# Tuning a helical minibinder against a Pooideae F-box protein

The starting design is a 65-residue, three-helix minibinder that rests its first and third helices, and the loop after helix 1, against a loop-rich surface of an F-box domain-containing protein from Pooideae. All structures and binding effects here are computed by a predictive model, and none is measured.

Target sequence: MGISPSSLRPPWSSRRAATKAAPPAATEGGGGTPVRLPLPHDVVFDILSWVPVKSACRFKSVCREWRALINDPAFVAAHKARAEPLLAIAADSCDEPSTLRLIDMDGHIIKVIKNSLPILRLVCSSPGNLMCVIGYALGIARVLNLATGEAAVIDLTSNFMGFGRAAPSGAYKIVCVSPGSTEILTVGDGVCWRQAQPLPSSSISYNSRPVVVRGVMYLILVSQLNGDSVICFDLESEEWKGGIRGPPSSERQRCDASLQELNGALCMLLPEVGNIYHGTMSIWLLIDSRKGVWIKVYSIPMDPSAYSLITPLRILGDNGKLLFHVTLSFDEFAVLQIYDPRHRTFTDAPKVLAGDNGGSISLCSLHLDSFLPANV

Starting binder: MSKLLKAAMRLKRIADAAKPDPSVNELRDRAEELIEEARERGGDDDEDLRVGVNMLQKRVYQYFF

Structure prediction before any mutation:
Amino acid sequence: MGISPSSLRPPWSSRRAATKAAPPAATEGGGGTPVRLPLPHDVVFDILSWVPVKSACRFKSVCREWRALINDPAFVAAHKARAEPLLAIAADSCDEPSTLRLIDMDGHIIKVIKNSLPILRLVCSSPGNLMCVIGYALGIARVLNLATGEAAVIDLTSNFMGFGRAAPSGAYKIVCVSPGSTEILTVGDGVCWRQAQPLPSSSISYNSRPVVVRGVMYLILVSQLNGDSVICFDLESEEWKGGIRGPPSSERQRCDASLQELNGALCMLLPEVGNIYHGTMSIWLLIDSRKGVWIKVYSIPMDPSAYSLITPLRILGDNGKLLFHVTLSFDEFAVLQIYDPRHRTFTDAPKVLAGDNGGSISLCSLHLDSFLPANV
Amino acid sequence: MSKLLKAAMRLKRIADAAKPDPSVNELRDRAEELIEEARERGGDDDEDLRVGVNMLQKRVYQYFF
């Protein structure tokens, strides 16, 4: 959220110069006639930029001045920069329709979206308002506008797909990858898949799904004949852009590597299992894609027998603590946990998933650009 | 029915529901092997079987989830 997610509490605390725009003194129209001044636009702007999305939507009804302010692109950008992240949650339900819930970091339900299909996977376009909801039984994806509730239904051409927002155009695209084929669909352009050049190599690791970060789709390569570990597809140009050298790692680690988006950067998870009870999860961020420069941001001791999937969701502003989702071994449920790297401790975040087999969790930002006049 | 057998059968059901491709076929085939092993050897205390099922679950979840 905001400039610093951990500091997104309402500004009537001491965070800002909220006091420089103090409300009018008590009863400015009373006996000695004090000058009554309206609150300056920049003070109102700042106050409103800290309110939750649901409240900001409601405040459009207060007056024309507030409606105009909240619809202003500068306000939308400022509010988006301050917005707290939301979590999208669906239970893993093979045989029954699911509900999709958007919750805040305190566990409050912000929105419930009924889905008529079993949910297998959630893919957020962060930052952005669209989420791709994948059902596995029909090969059908729903592209959901989280602010409006509108959906488009798309037949996928491959199970191995990426979804994201091209930069700089802002177009949302789905890319389906299969042997000998790369197919692209622009959301909103109907159902016509375009053919791109096929992947130059058949050496993709299918142990990690594609990940889109800032308009680039990344895939892990299995073969390292030229030393590259990751290949890139640019959503804007719709071209394969070549490979990136991976972080320092053994061949064994790379076999179990996976990719994720974390705070707007590409990260690679490199597990190393020492024995059945002791392992380490290293998490690396790509900081320079042209030179292949990675930094290790976490080295987390993990019992590899206790989980089946670890998904980092967000680096918190509180001393680099990491929010992540753990899908526990076969007879357990999924949990959200927070890792404190300074103390090497874990704490449970609010339990947000109740299910027999775990579930999908994606971190989504709900943005005010859905309030622009054309769409409201 | 054992927990390991239930888990392996669930993983096969996921693979059966997906669009066919070589990776999905490999996951399905591995699930069938584990189902057969779980039926033959049985118990939830078989460490090799536990490791096999957990590794398959990780692969399936990474591919689909």
């Amino acid at each position: 959220m905001g400039i610093s997610p951990s500091s997104l509490r309402p500004p009537w605390s001491s965070r800002r110069a909220a006091t420089k725009a103090a409300p009018p003194a008590a009863t400015e129209g009373g006996g000695g006639t004090p000058v009554r001044l309206p609150l300056p636009h920049d003070v109102v702007f700042d106050i409103l930029s800290w309110v939750p999305v649901k409240s900001a939507c409601r405040f459009k009804s207060v007056c024309r001045e507030w409606r105009a302010l909240i619809n202003d692109p500068a306000f939308v950008a400022a509010h988006k920069a301050r917005a707290e992240p939301l979590l999208a949650i669906a239970a893993d339900s093979c045989d029954e329709p699911s509900t999709l819930r958007l919750i805040d970091m305190d566990g409050h339900i912000i929105k419930v979206i009924k889905n008529s299909l079993p949910i297998l996977r959630l893919v957020c376009s962060s930052p952005g308002n669209l989420m791709c909801v994948i059902g596995y039984a029909l090969g059908i994806a729903r592209v959901l506008n989280l602010a409006t509730g509108e959906a488009a239904v798309i037949d996928l051409t491959s199970n191995f797909m990426g979804f994201g927002r091209a930069a700089p155009s802002g177009a949302y695209k789905i890319v389906c990858v299969s042997p000998g084929s790369t197919e692209i669909l622009t959301v909103g352009d109907g159902v016509c898949w375009r053919q791109a050049q096929p992947l130059p190599s058949s050496s993709i690791s299918y142990n990690s799904r594609p990940v889109v970060v800032r308009g680039v789709m990344y895939l892990i390569l299995v073969s390292q004949l030229n030393g590259d570990s990751v290949i890139c597809f640019d959503l804007e140009s719709e071209e394969w852009k070549g490979g990136i050298r991976g972080p320092p790692s053994s061949e064994r680690q790379r076999c179990d590597a996976s990719l994720q988006e974390l705070n707007g950067a590409l990260c690679m998870l490199l597990p190393e299992v020492g024995n059945i009870y002791h392992g380490t999860m290293s998490i690396w961020l790509l900081i320079d894609s042209r030179k292949g420069v990675w930094i290790k941001v976490y080295s987390i001791p993990m019992d590899p027998s206790a989980y089946s999937l670890i998904t980092p969701l967000r680096i918190l502003g509180d001393n680099g603590k990491l929010l992540f989702h753990v899908t526990l071994s076969f007879d357990e449920f999924a949990v959200l946990q927070i890792y404190d790297p300074r103390h090497r401790t874990f704490t449970d975040a609010p339990k947000v998933l109740a299910g027999d087999n775990g579930g999908s969790i994606s971190l989504c930002s709900l943005h005010l650009d859905s309030f622009l006049p054309a769409n409201v | 029915m054992s927990k390991l057998l239930k888990a392996a059968m669930r993983l096969k059901r996921i693979a059966d529901a997906a669009k066919p491709d070589p990776s999905v076929n490999e996951l399905r085939d591995r699930a069938e092997e584990l189902i057969e092993e779980a039926r033959e050897r049985g118990g939830d205390d078989d460490e090799d079987l536990r490791v096999g099922v957990n590794m398959l679950q990780k692969r399936v979840y990474q591919y689909f989830f």

Binder residues Lys3, Leu4 and Arg50 gather around the target's Phe330. On helix 3, Gln57, Lys58 and Tyr61 cover target Ser308, Leu309 and Thr327, while Tyr63 meets target Asn159 and Tyr206. The binder's Lys19 lies along the target loop from Leu156 to Asn159. Each mutant is compared with the parent, meaning the best design so far.

## 1. Lys3Tyr

Lys3, near the start of helix 1, rests against target Phe330. Tyrosine here is predicted to be neutral, so the parent stays. It keeps that contact and hydrogen bonds to the target backbone at Phe330 and Asp331, and binder Asn54 also reaches Phe330. The new bonds may only repay the cost of displacing water.

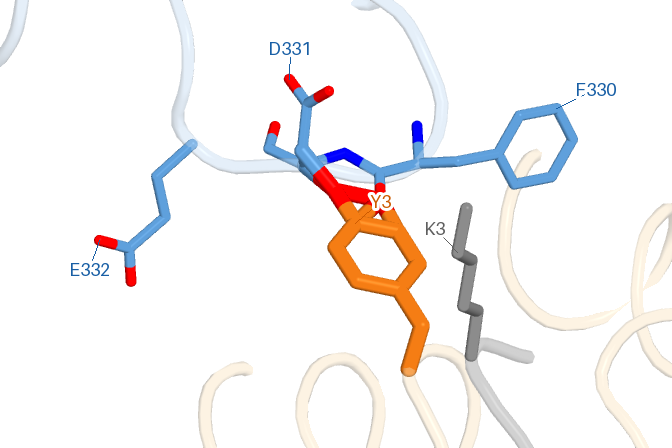
Lys3Tyr beside target Phe330, Asp331 and Glu332, with the old side chain gray, the new one orange and target residues blue. Each close-up shows one of several predicted models, with close polar atoms joined by dashes; only those that persist from model to model count as bonds in the text.

## 2. Lys58Leu

In helix 3, Lys58 lies against target Ser308. Swapping it for leucine is predicted to diminish binding, and lysine is kept. The model cannot place this mutant reliably, so there are no contacts to interpret. One possibility is that the site needs lysine's slender chain and terminal amine, both of which leucine lacks.

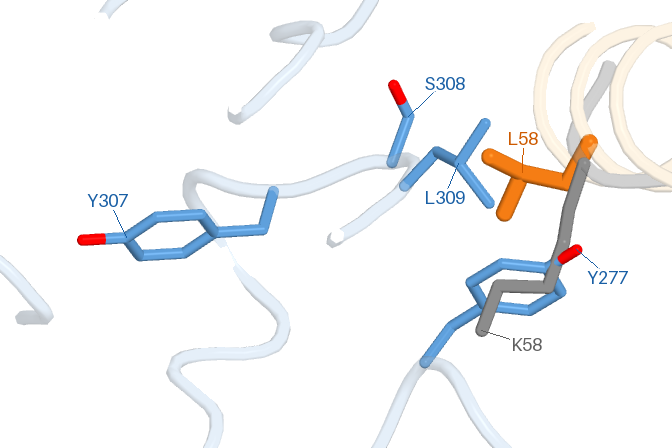
Lys58Leu with target Tyr277, Tyr307, Ser308 and Leu309.

## 3. Asp21Gly

Asp21, in the loop after helix 1, hydrogen bonds to target Asn159. Removing its side chain is predicted to be tolerated without a gain, and the parent is unchanged. Gly21 has no stable partner, and binder Arg10 loses its salt bridge to target Asp92. Meanwhile binder Val53 and Asn54 settle against target Phe330, which may offset the losses.

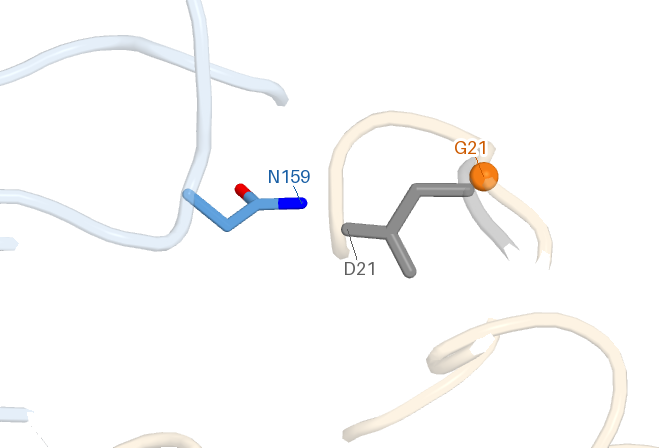
Asp21Gly with target Asn159.

## 4. Arg10Met

Arg10 on helix 1 forms a salt bridge with target Asp92. Methionine is predicted to leave binding about the same and is not carried forward. It makes no lasting target contact, though binder Asn54 picks up target Phe330. The salt bridge seems to contribute little here, as is common for ion pairs that compete with water.

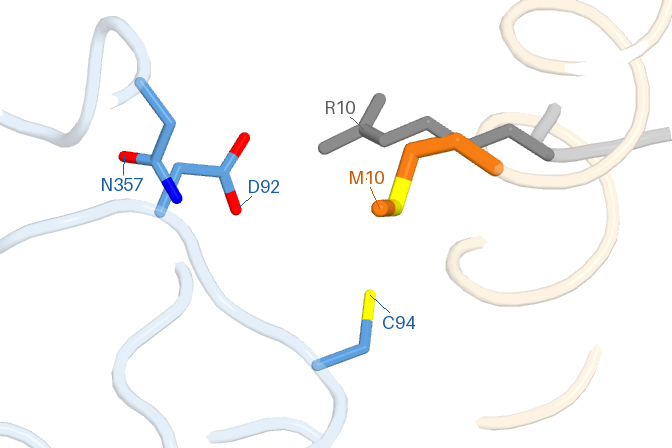
Arg10Met with target Asp92, Cys94 and Asn357.

## 5. Glu47Val

Glu47 in helix 3 only grazes target Ile276. Valine is predicted to boost binding, and this mutant becomes the parent. Val47 itself has no consistent target contact, but salt bridges appear elsewhere, from binder Arg13 to target Asp95 and from binder Lys19 to target Asp155. Removing a charge near a hydrophobic residue might help, although the local contacts do not explain the gain.

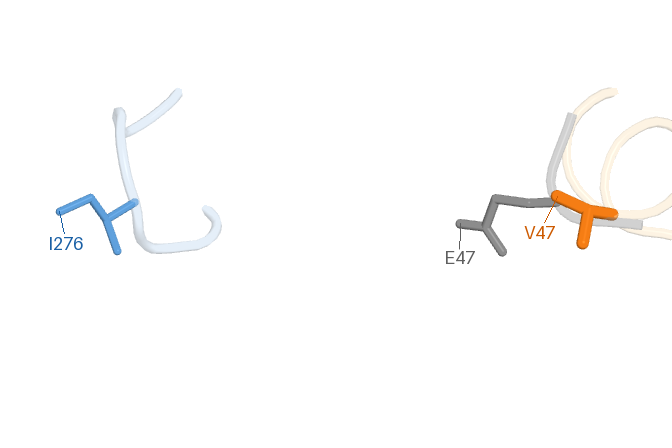
Glu47Val with target Ile276.

## 6. Tyr63Ser

Tyr63, toward the end of helix 3, sits against target Asn159 and Tyr206. The mutation to serine is predicted to be damaging and is dropped. No trustworthy bound arrangement emerges for it. Serine retains a hydroxyl but gives up the ring, which suggests that tyrosine's reach and broad packing surface matter here.

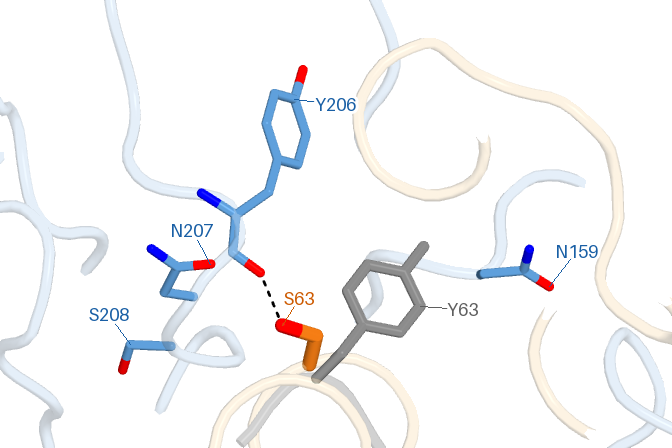
Tyr63Ser with target Asn159, Tyr206, Asn207 and Ser208.

## 7. Ser23Tyr

Ser23 on helix 2 makes only marginal contact with target Tyr206. A tyrosine is predicted to be beneficial, and it joins Val47 in the parent. The ring packs against Tyr206, and the residue hydrogen bonds to target Asn207. Binder Tyr63 also gains target Phe160, while the salt bridges that came with Val47 disappear. The larger side chain probably fills a gap that serine cannot span.

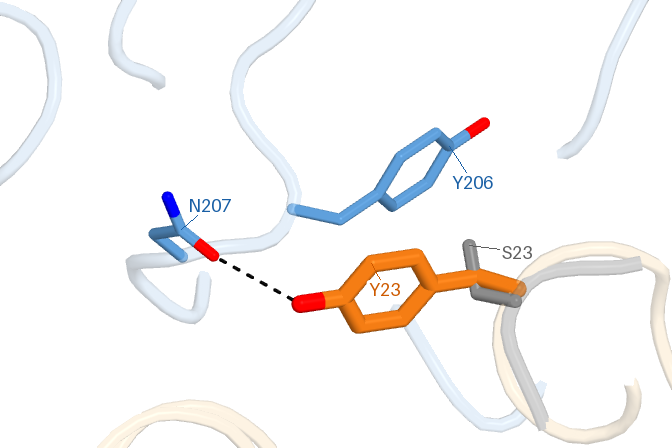
Ser23Tyr with target Tyr206 and Asn207.

## 8. Asn54Asp

In this parent, Asn54 of helix 3 hydrogen bonds to target Ser329 and leans on Phe330. Aspartate is predicted to be deleterious, so asparagine stays. Asp54 scarcely reaches either partner, and new contacts from binder Tyr61 and Phe64 do not compensate. Since the two side chains are similar in shape, the likely cause is trading a neutral hydrogen bond donor for a charged acceptor.

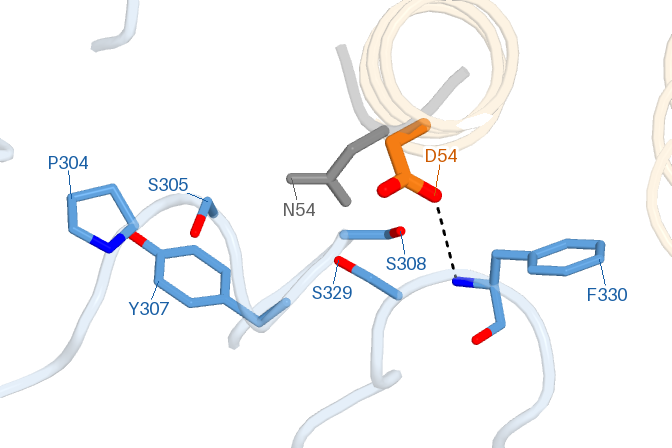
Asn54Asp with target residues including Tyr307, Ser329 and Phe330.

## 9. Ala18Phe

Ala18, in the loop after helix 1, lightly brushes target Leu138 and Asn159. Phenylalanine is predicted to diminish binding and is not kept. The ring does find target Leu120 and Asn159, but contacts change elsewhere: helix 3 gains target Tyr277 and Ser305, while binder Arg10, Lys19 and Val53 lose target Glu332, Thr157 and Phe330, respectively. Accommodating the bulk may cost more than the added packing returns.

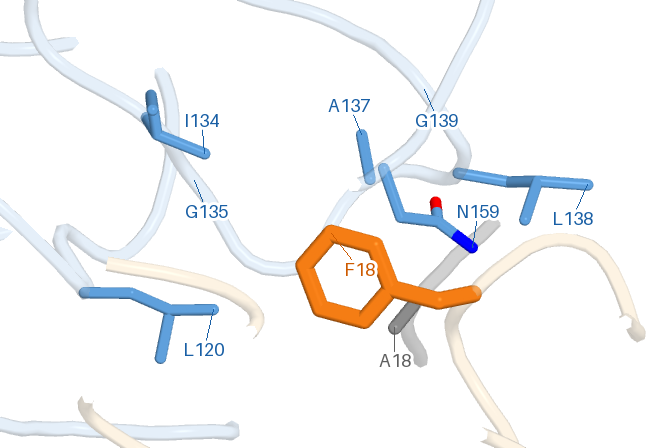
Ala18Phe with target residues including Leu120, Leu138 and Asn159.

## 10. Lys58Met

Lys58 still contacts target Ser308, and methionine offers a similarly unbranched chain without the charge. The exchange is predicted to be damaging, leaving the parent as it is. Met58 also contacts Ser308, so the contacts alone do not account for the drop. Taken with the leucine mutant, it points to a role for the amine.

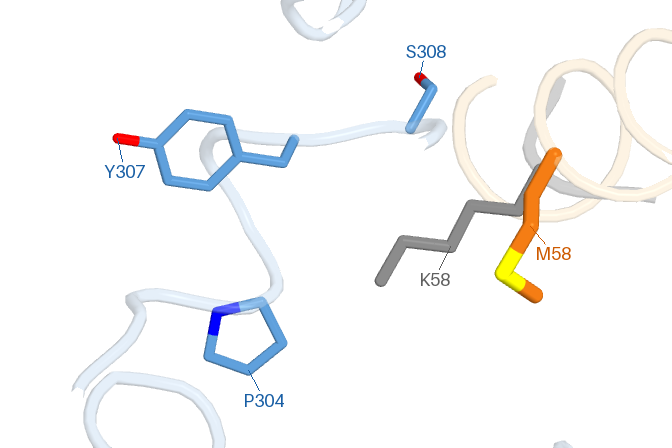
Lys58Met with target Pro304, Tyr307 and Ser308.

## 11. Gln57Glu

Gln57 in helix 3 packs against target Ser308 and hydrogen bonds both to it and to the backbone of target Leu328. Glutamate is predicted to be advantageous and enters the parent. It keeps the Ser308 interactions but loses the Leu328 bond, plausibly because a carboxylate cannot donate one.

The binder also shifts: its Asp44 meets target Phe330 as Val53 and Asn54 leave it, its Val47 reaches target Tyr277, and its Arg10 comes near the like-charged target Arg121. With such mixed changes, no single contact explains the gain.

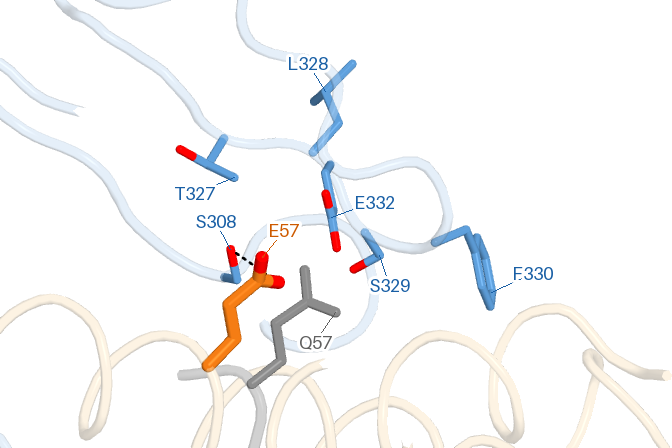
Gln57Glu with target residues including Ser308, Leu328 and Phe330.

## 12. Phe65Arg

The binder's C-terminal Phe65 now lies on a hydrophobic patch of target Leu122, Ile134 and Leu138. Replacing it with arginine is predicted to boost binding, and the mutation is carried forward.

Arg65 forms a salt bridge with target Asp92, packs against target Leu309 and Gly359, and hydrogen bonds through its backbone to target Arg209. The binder moves again, returning its Val53 to target Phe330 and taking its Arg10 away from target Arg121. Both the new charge pair and the relieved repulsion could contribute.

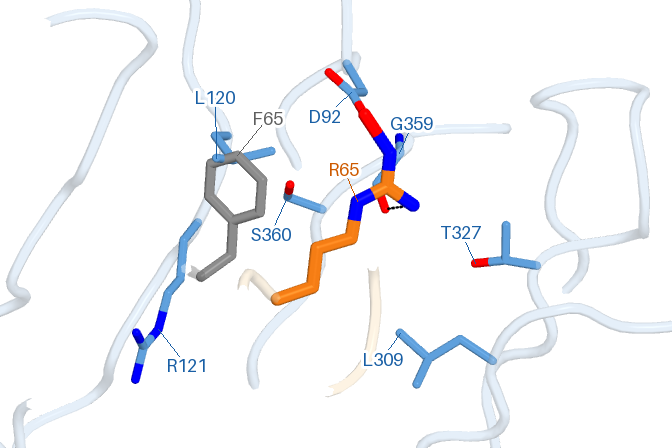
Phe65Arg with target residues including Asp92, Leu309 and Gly359.

## 13. Asn54Tyr

Binder Asn54 now hydrogen bonds to target Ser329 and the Tyr307 backbone while touching Phe330. Tyrosine is predicted to be deleterious, and the parent stands. The ring packs against target Pro304 and Phe330 but makes neither hydrogen bond, and binder Lys58 loses its own bonds to the target backbone. As with aspartate, the inference is that a small neutral amide fits this polar network best.

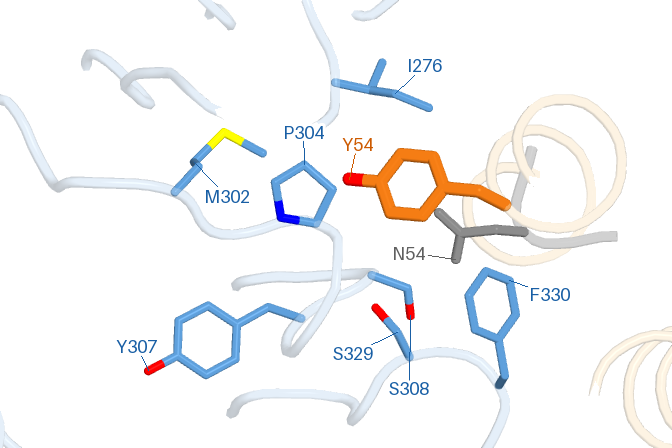
Asn54Tyr with target residues including Pro304, Tyr307, Ser329 and Phe330.

## 14. Lys58Arg

The parent's Lys58 hydrogen bonds to the backbone of target Pro304 and Tyr307 and lies along Tyr307 and Ser308. Arginine is predicted to diminish binding, so lysine remains. Arg58 keeps the packing and the Pro304 bond, but both it and binder Asn54 lose their bonds to Tyr307. Positive charge alone seems insufficient, perhaps because the flat guanidinium fits these backbone groups less well than a compact amine.

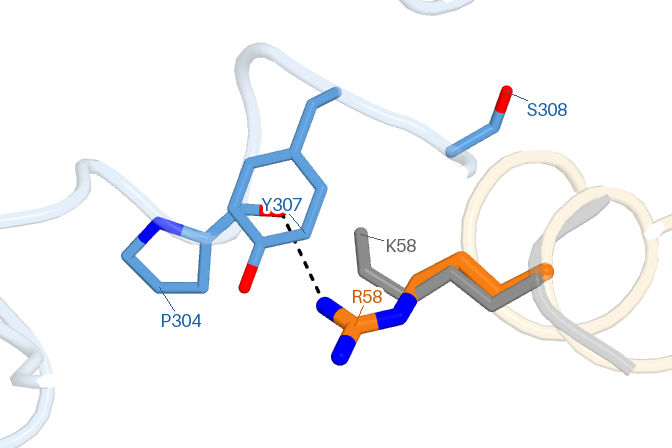
Lys58Arg with target Pro304, Tyr307 and Ser308.

## 15. Val51Ala

Val51 on helix 3 has only a glancing contact with target Ile276. Trimming it to alanine is predicted to be neutral, and the parent is retained. Ala51 makes no persistent target contact, so there was probably little to lose.

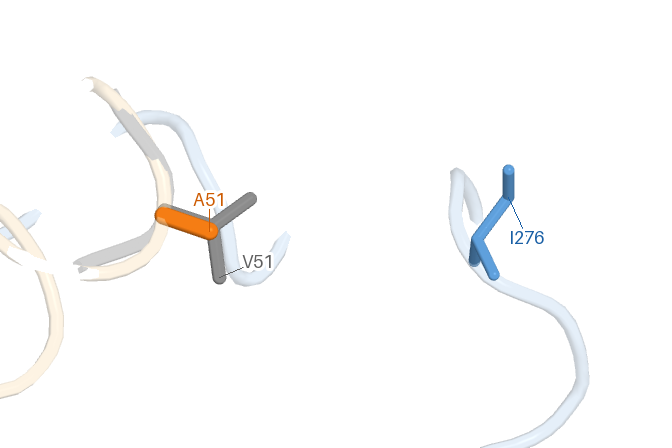
Val51Ala with target Ile276.

## What this target wants from a binder

The best design is Ser23Tyr/Glu47Val/Gln57Glu/Phe65Arg, which is predicted to bind far better than the start.

Final binder: MSKLLKAAMRLKRIADAAKPDPYVNELRDRAEELIEEARERGGDDDVDLRVGVNMLEKRVYQYFR

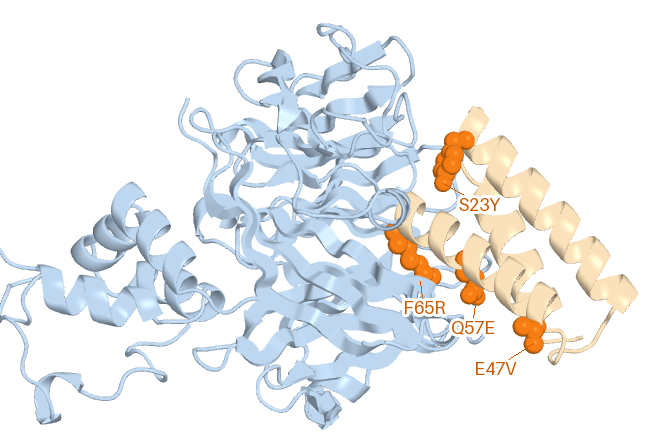
The final complex, with the target pale blue, the binder pale orange and the side chains that differ from the start as orange spheres.

The predictions favor precise polar contacts from helix 3: asparagine at 54 and lysine at 58 for the target backbone around Pro304 and Tyr307, and glutamate at 57, which ends up packed against target Ser308 and bonded to the Phe330 backbone. Binder Lys3, Leu4, Ala7 and Val53 surround that phenylalanine. Binder Lys19 and Tyr61 are also well embedded in the modelled interface, though neither is tested by mutation.

Around target Tyr206, the predictions favor large aromatic side chains, with tyrosine at binder positions 23 and 63. At 65 they prefer an arginine that can reach target Asp92, and at 47 valine over glutamate. Positions 3, 10, 21 and 51 each tolerate the one substitution tried.

They disfavor a bulky ring at 18, a small side chain at 63, an acid or a ring at 54, and leucine, methionine or even arginine at 58. Extra packing is not predicted to pay when it comes at the expense of the hydrogen bonds from binder Asn54 and Lys58.